# Shaping a helical minibinder against a Hahella monooxygenase

The target is an antibiotic biosynthesis monooxygenase from Hahella, possibly just one domain of the protein. Its binding site combines a loop with neighboring helical surfaces.

Target sequence: MIRIIIERYVDNSLEEHYETAAKRILQGAVQAPGFISGESLRDMQDSTHRVLLSTWATVQHWQQWHSSPQRHALMAELAPMLEREEKVTLLDHYD

Starting binder, 85 residues: HHHHHHHDKEAYNEAVDELIALFQDAAEEIKAAEDEEEEEEEEERLVRKFKEYLKRRGVPYDERLKKFFERMLRYVREERRARNQ

Backbone model:
Amino acid sequence: MIRIIIERYVDNSLEEHYETAAKRILQGAVQAPGFISGESLRDMQDSTHRVLLSTWATVQHWQQWHSSPQRHALMAELAPMLEREEKVTLLDHYD
Amino acid sequence: HHHHHHHDKEAYNEAVDELIALFQDAAEEIKAAEDEEEEEEEEERLVRKFKEYLKRRGVPYDERLKKFFERMLRYVREERRARNQ
Repeated sequence: MIRIIIERYVDNSLEEHYETAAKRILQGAVQAPGFISGESLRDMQDSTHRVLLSTWATVQHWQQWHSSPQRHALMAELAPMLEREEKVTLLDHYD
Repeated sequence: HHHHHHHDKEAYNEAVDELIALFQDAAEEIKAAEDEEEEEEEEERLVRKFKEYLKRRGVPYDERLKKFFERMLRYVREERRARNQ
């Protein structure tokens, strides 16, 4: 299992539009092979800063979803609502 | 005349919806542009259509809408370059 952190900085004037678009992407991710769980979080100190935490079975499953035509099409609407490009961090478990 | 704050938010949200719809219609034309001149022509047509919409609705073309519009243009341009690579 791996964890994915996605950080986004949302244009506050587009908050409602962002939340609608983000929900559509999450709905797609939930159905993707290898998806395990996900959370949508807000930074309590910066209302523009949004963090998505997800857990996937493997890096390959995440890469297939991340590069999928479905995700790409959904991101076309969402990405312009961000003040900067989203940041994706891939994390493995260590012991 | 002064408008209520919630009326301004509704008009702004409708303008955002219209801009998104205009971009959906124009994105394939911008992506299909053979050169920068065609791309600029399609983008200028899009700007003109959106400004005409704003004028009809009495919505100002403010910094919020300008920034969103510019980000949408940048995204479509980056999509075109990625395809051509």

All structures and binding outcomes here are computed, not measured.

At the start, binder helix 1 lies against target S13, L14, E16 and H17. Binder helix 3 gathers around target P80, reaching target D11 on one side and target H72 on the other. Mutations always refer to the binder, and each variant is compared with the parent sequence, the best design so far.

## Variant 1

For Q24→L + F68→Y, the predicted result is a gain in binding over the starting sequence. On helix 1, Q24 has no steady partner, whereas leucine rests against target A76 and E77. On helix 3, tyrosine keeps the phenylalanine's contacts with target L14 and P80 and adds target M81. Binder I20 also meets target E77, while binder R64 eases away from target S13. Broader packing plausibly explains the gain, although neither mutation is tested alone. Both are carried forward.

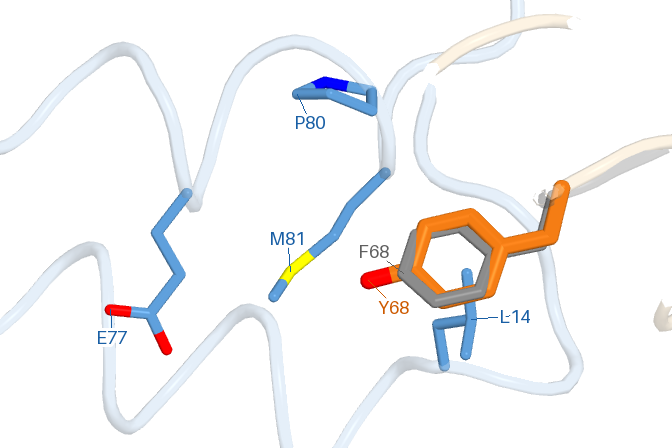
F68→Y beside target L14, E77, P80 and M81, with the old side chain gray, the new one orange and target residues blue. The close-ups each come from a single predicted structure, whose polar contacts are dashed; only those that persist from model to model count as bonds in the text.

## Variant 2

Modeling suggests that D17→E + F23→I + R71→Q + Y75→H greatly loosens binding. No reliable pose emerges. In the parent, binder D17 hydrogen-bonds to target H17, binder F23 and Y75 touch target P80, and binder R71 forms a salt bridge with target D11. Losing the arginine's charge and reducing the nonpolar surface may both contribute.

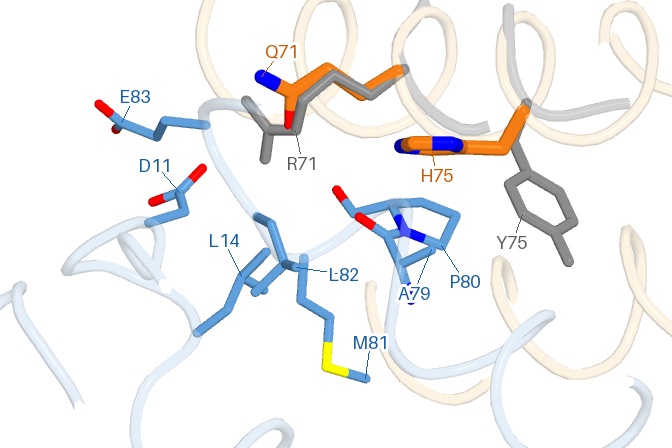
Y75→H and R71→Q, overlaid on the parent pose, near target D11, A79 and P80.

## Variant 3

Where K9→R + A82→R is introduced, predicted affinity stays about the same. On helix 1, K9 pairs with target E16, but arginine makes no lasting contact. Binder position 82 stays off the interface. The salt bridge therefore appears dispensable, and the parent sequence is retained.

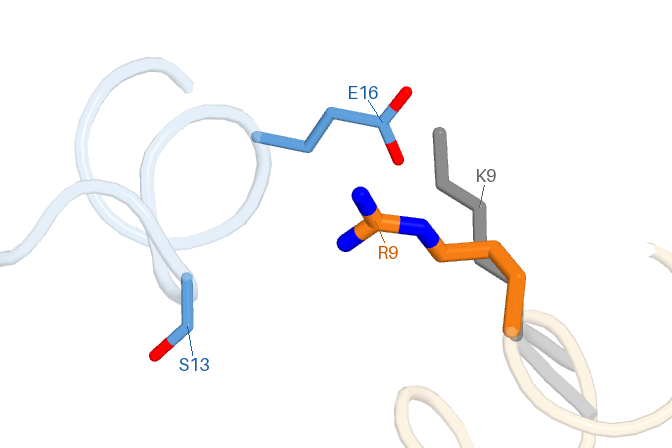
K9→R near target S13 and E16.

## Variant 4

Introducing K9→P + Y12→M + D17→N + Y75→F is predicted to lower binding sharply. The binder cannot be placed with confidence. Methionine lacks the hydroxyl of Y12, a hydrogen-bond partner of target S13, and proline may disturb helix 1. The other mutations remove a charge beside target H17 and a hydroxyl from the ring against target A76, A79 and P80.

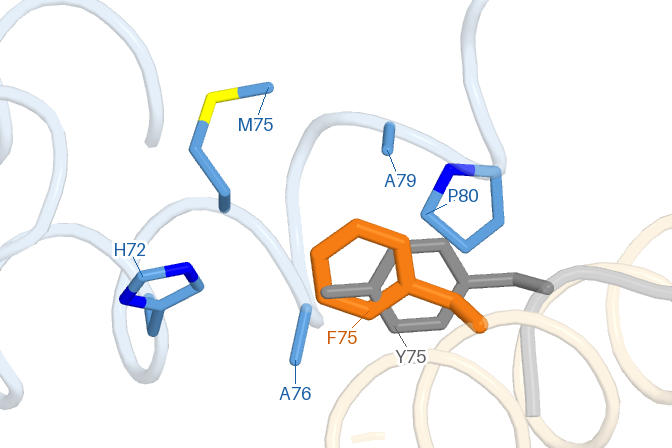
Y75→F near target A76, A79 and P80.

## Variant 5

If the binder takes on K9→R + Y12→H + N13→R + M72→S, its engagement is expected to be severely impaired. Binder R13 takes over the salt bridge to target E16, but H12 only grazes target S13, losing the hydrogen bond. Binder S72 still touches target P80, while Y75 loses that contact. The new ion pair apparently cannot offset these losses.

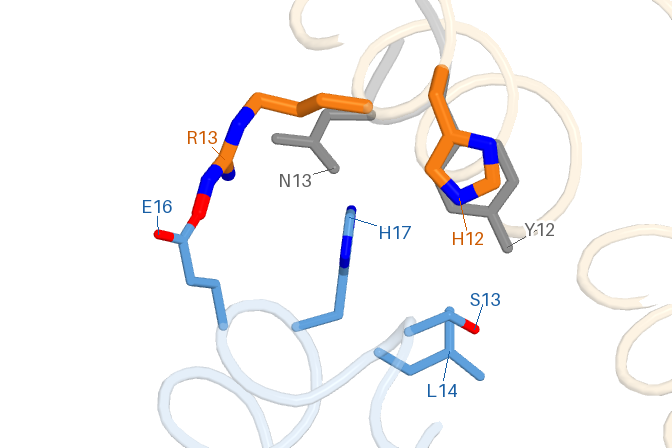
N13→R and Y12→H near target S13, E16 and H17.

## Variant 6

For N13→K + Y68→E + R71→Y + Y75→M, the computed result is a large loss of binding. The pose is uncertain. Glutamate puts a charge where binder Y68 meets nonpolar target L14, P80 and M81, which is probably costly, and tyrosine at 71 cannot form the salt bridge to target D11.

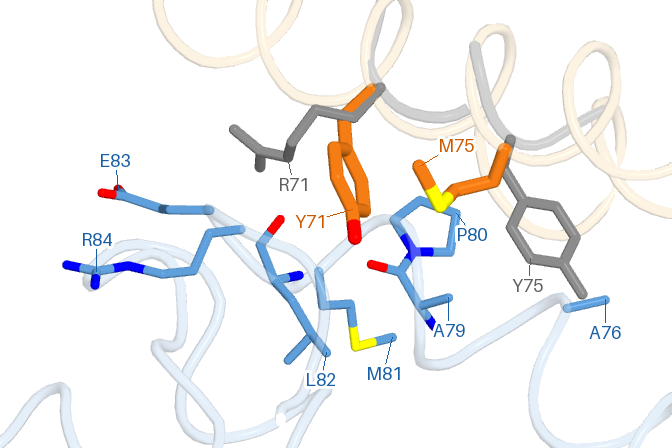
R71→Y and Y75→M, overlaid on the parent pose, near target A76, A79, P80 and L82.

## Variant 7

The modeled complex suggests that K9→I + E79→Y loosens binding. On helix 3, tyrosine still touches target H72 but loses the glutamate's hydrogen bond. Isoleucine gives up the bridge to target E16, and added contacts with target S13 and L14 do not compensate. Because variant 3 tolerates losing that bridge, position 79 is the likelier cause.

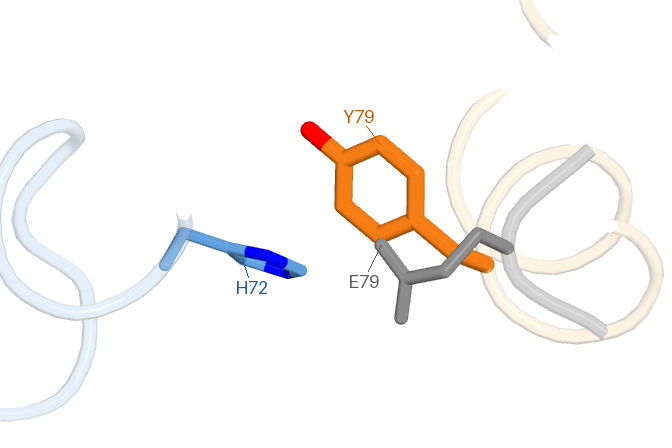
E79→Y beside target H72.

## Variant 8

Where V16→R + Y68→L is introduced, predicted affinity falls steeply. No dependable complex is found. On helix 1, V16 fits against target L14 and H17, where a long, charged arginine may not be accommodated. Leucine also removes the ring that spans target L14, P80 and M81.

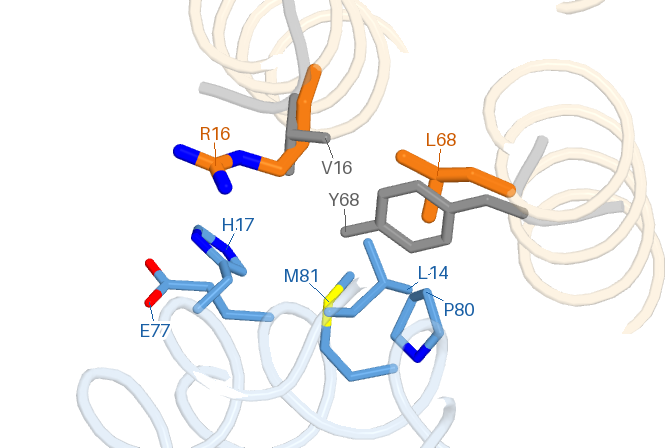
Y68→L and V16→R near target L14, H17, P80 and M81.

## Variant 9

Introducing H7→E + Y12→H + F23→H + R74→E is predicted to lower binding. Binder H12 again misses the hydrogen bond to target S13, and H23 lacks the phenylalanine's contact with target P80. Binder positions 7 and 74 have no steady partners before or after, so the new histidines offer the more direct explanation.

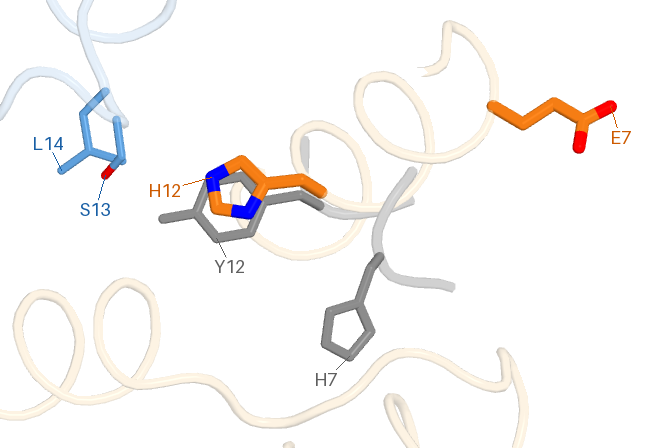
Y12→H and H7→E, shown with target S13 and L14.

## Variant 10

If the binder takes on K9→R + V16→A, its modeled engagement is greatly impaired. The binder has no settled placement. Since K9→R is tolerated in variant 3, suspicion falls on alanine, which may be too small to fill the valine's space against target L14 and H17.

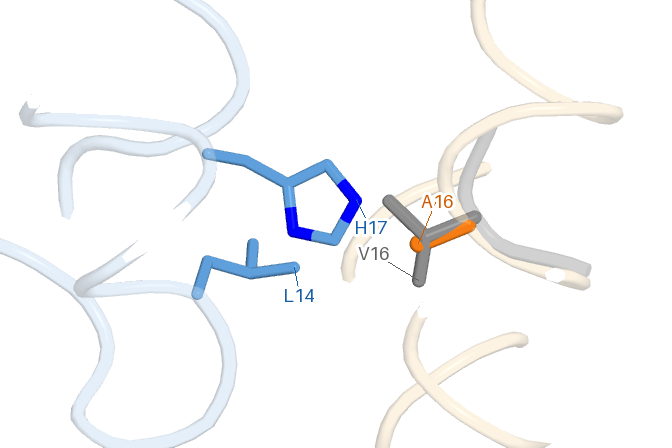
V16→A beside target L14 and H17.

## Variant 11

For K67→R + Y68→F + L73→A + A82→R, the predicted result is a large loss of binding. The contacts do not explain it: binder F68 keeps the tyrosine's partners, R67 brushes target D11, and positions 73 and 82 remain off the interface. The missing hydroxyl or weaker internal support from alanine could matter, but neither is isolated.

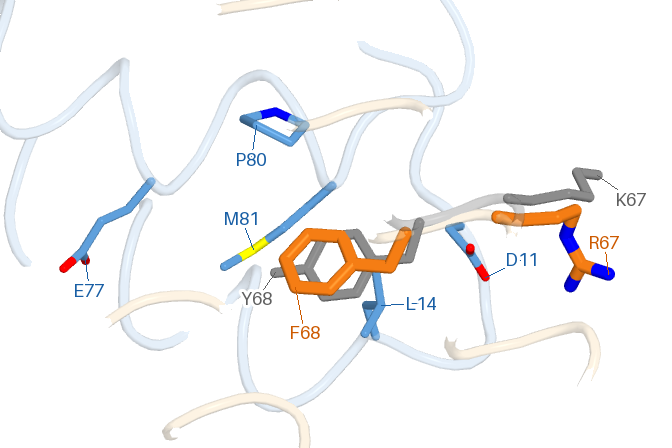
Y68→F and K67→R near target D11, L14, P80 and M81.

## Variant 12

The modeled complex suggests that K9→R + I20→T + K31→P + V47→K greatly loosens binding. Threonine keeps the isoleucine's contact with target E77 but loses target H17. The bridge to target E16 and a glancing contact with target H72 also disappear. Proline in helix 1 and lysine in place of a nonpolar helix 2 residue may additionally destabilize the binder.

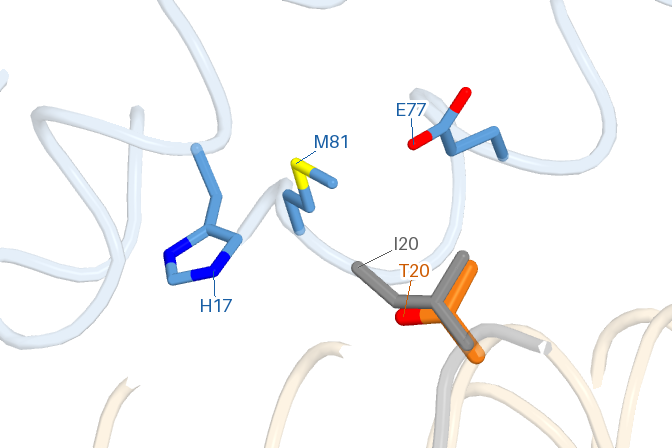
I20→T near target H17, E77 and M81.

## Variant 13

Where R71→L + Y75→W is introduced, computed affinity drops sharply. No convincing pose remains. Leucine can reproduce neither the arginine's salt bridge to target D11 nor its hydrogen bond to the backbone of target P80. Tryptophan may also be too bulky for the tyrosine's place against target A76, A79 and P80.

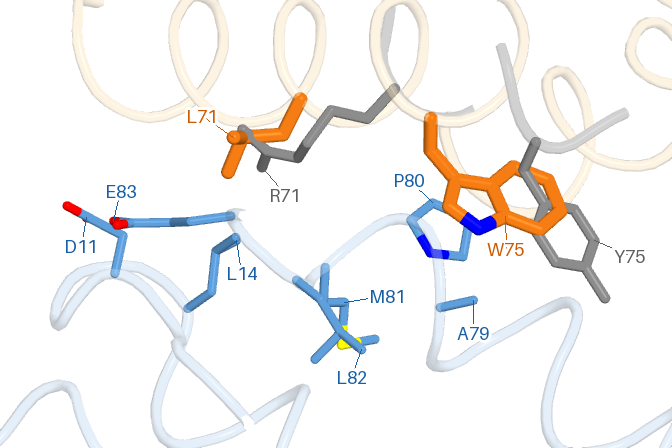
R71→L and Y75→W near target D11, A79 and P80.

## Variant 14

Introducing K9→S + I20→S + R71→Y + E79→F is expected to lower binding greatly. The new contacts cannot be assigned reliably. Serine at 20 offers little nonpolar surface to target H17 and E77, tyrosine has no charge for target D11, and phenylalanine cannot replace the hydrogen bond to target H72. Any of these could contribute.

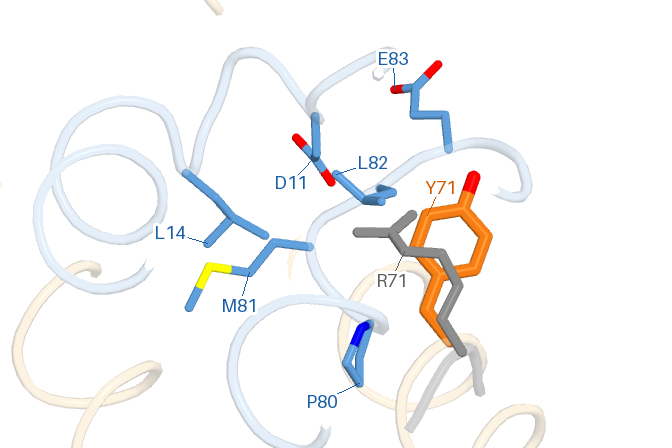
R71→Y, overlaid on the parent pose, near target D11, P80 and L82.

## Variant 15

If the binder takes on H3→P + A27→V + R64→P + K67→R, its engagement is predicted to be enhanced. On helix 3, K67 has no steady partner, but arginine forms a salt bridge with target D11, perhaps through its longer reach. Proline settles against target S13, which R64 only grazes. Binder positions 3 and 27 remain off the interface, while binder F23 gains target A76. A closer fit to the target loop is a plausible cause, though no single mutation can be credited. All four enter the parent sequence.

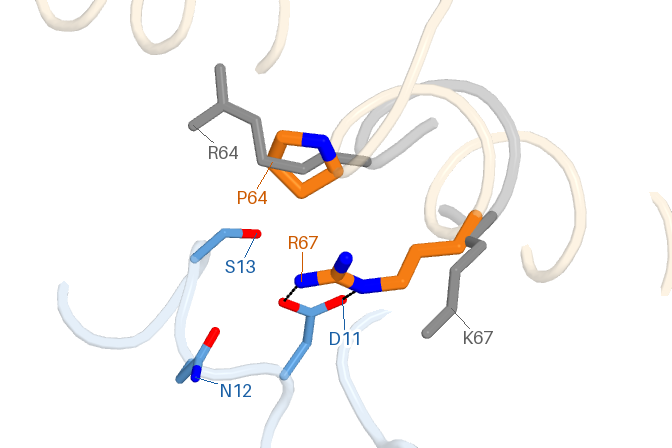
K67→R and R64→P beside target D11, N12 and S13.

## Variant 16

For I20→A + F23→W + L24→A + E79→K, the computed result is a large loss of binding. The alanines give up packing against target H17, A76 and E77, and lysine loses the hydrogen bond to target H72. Binder N13 and Y75 also lose target H17 and P80, respectively. Tryptophan adds a hydrogen bond to the backbone of target A76, apparently too little to compensate.

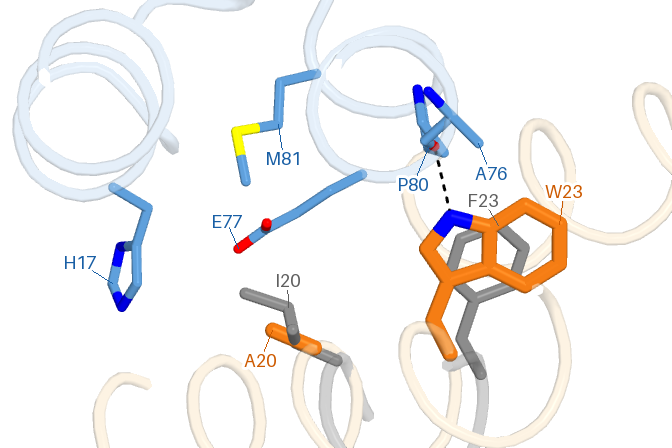
F23→W and I20→A near target H17, A76, E77 and P80.

## Variant 17

Modeling suggests that V16→L + D17→R + R67→N + Y68→M greatly loosens binding. The arrangement of the complex is unresolved. The mutations enlarge a side chain and reverse a charge beside target H17, remove a positive partner of target D11, and replace the ring against target L14, P80 and M81. Their effects cannot be separated.

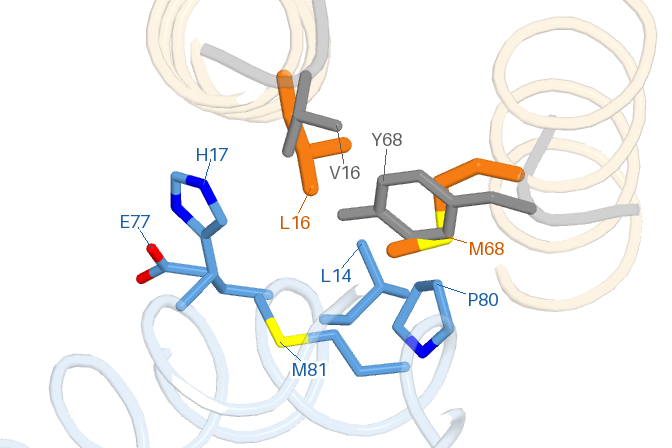
Y68→M and V16→L near target L14, H17, P80 and M81.

## Variant 18

Where Y68→M + R71→N is introduced, predicted affinity falls steeply. Methionine retains the tyrosine's partners, and asparagine still hydrogen-bonds to the backbone of target P80 and L82. However, target D11 loses its salt bridges to binder positions 71 and 67, and binder L24 and P64 lose target A76 and S13, respectively. New contacts with target E16 and H17 do not compensate, suggesting that charge at 71, the ring at 68, or both are important.

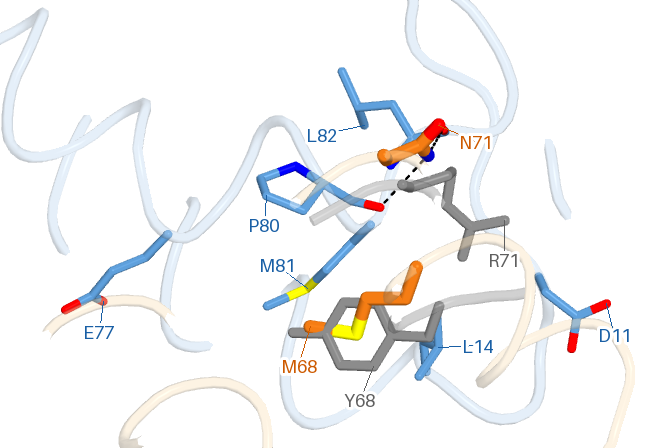
R71→N and Y68→M near target D11, L14, P80 and L82.

## Variant 19

Introducing D17→T + M72→A is predicted to lower binding sharply. Threonine keeps the hydrogen bond to target H17, alanine still touches target P80, and hydrogen bonds appear elsewhere, so the contacts explain little of the drop. One clue is that binder Y75 loses target P80, as in variant 5. Binder M72 may help position that ring.

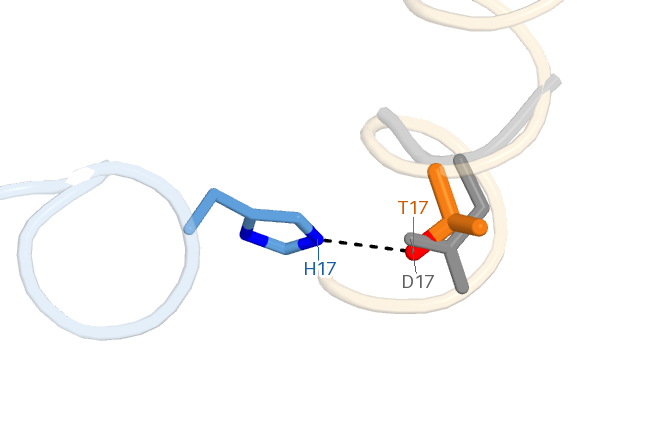
D17→T beside target H17.

## The resulting design

Variant 15 is the best overall, with predicted binding far better than the start and a confidently modeled interface. It carries H3→P + Q24→L + A27→V + R64→P + K67→R + F68→Y.

Final sequence: HHPHHHHDKEAYNEAVDELIALFLDAVEEIKAAEDEEEEEEEEERLVRKFKEYLKRRGVPYDEPLKRYFERMLRYVREERRARNQ

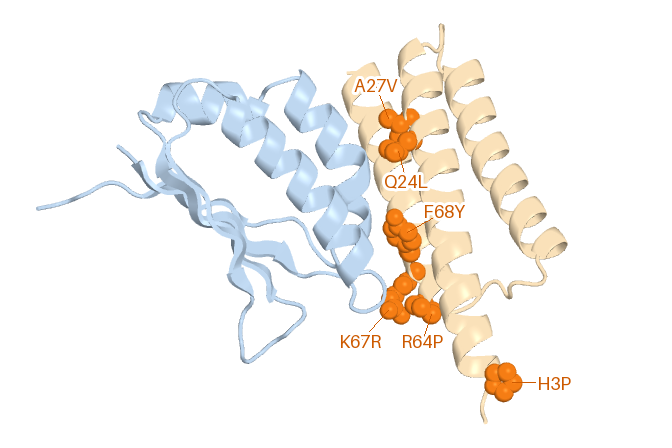
The final complex, with the target pale blue, the binder pale orange and side chains that differ from the start as orange spheres.

## What this target wants from a binder

The predictions favor nonpolar packing bordered by specific polar contacts, although each positional preference is inferred from mutations made in groups.

On binder helix 3, they favor tyrosines at 68 and 75 and methionine at 72 around target P80. Arginines at 67 and 71 pair with target D11, and R71 also bonds to the target backbone. At the edges, binder P64 rests against target S13 and binder E79 hydrogen-bonds to target H72.

On binder helix 1, they favor the hydrophobic stripe of V16, I20, F23 and L24, which covers target L14, H17, A76, E77 and P80. Binder Y12 and D17 supply hydrogen bonds to target S13 and H17, whereas the salt bridge from binder K9 appears optional.

The predictions argue against shrinking binder positions 16, 20, 24 or 72, placing charge at 16 or 68, replacing R71 or Y75, and giving up the hydrogen bonds at 12 and 79. In these models, an added polar contact does not make up for lost packing.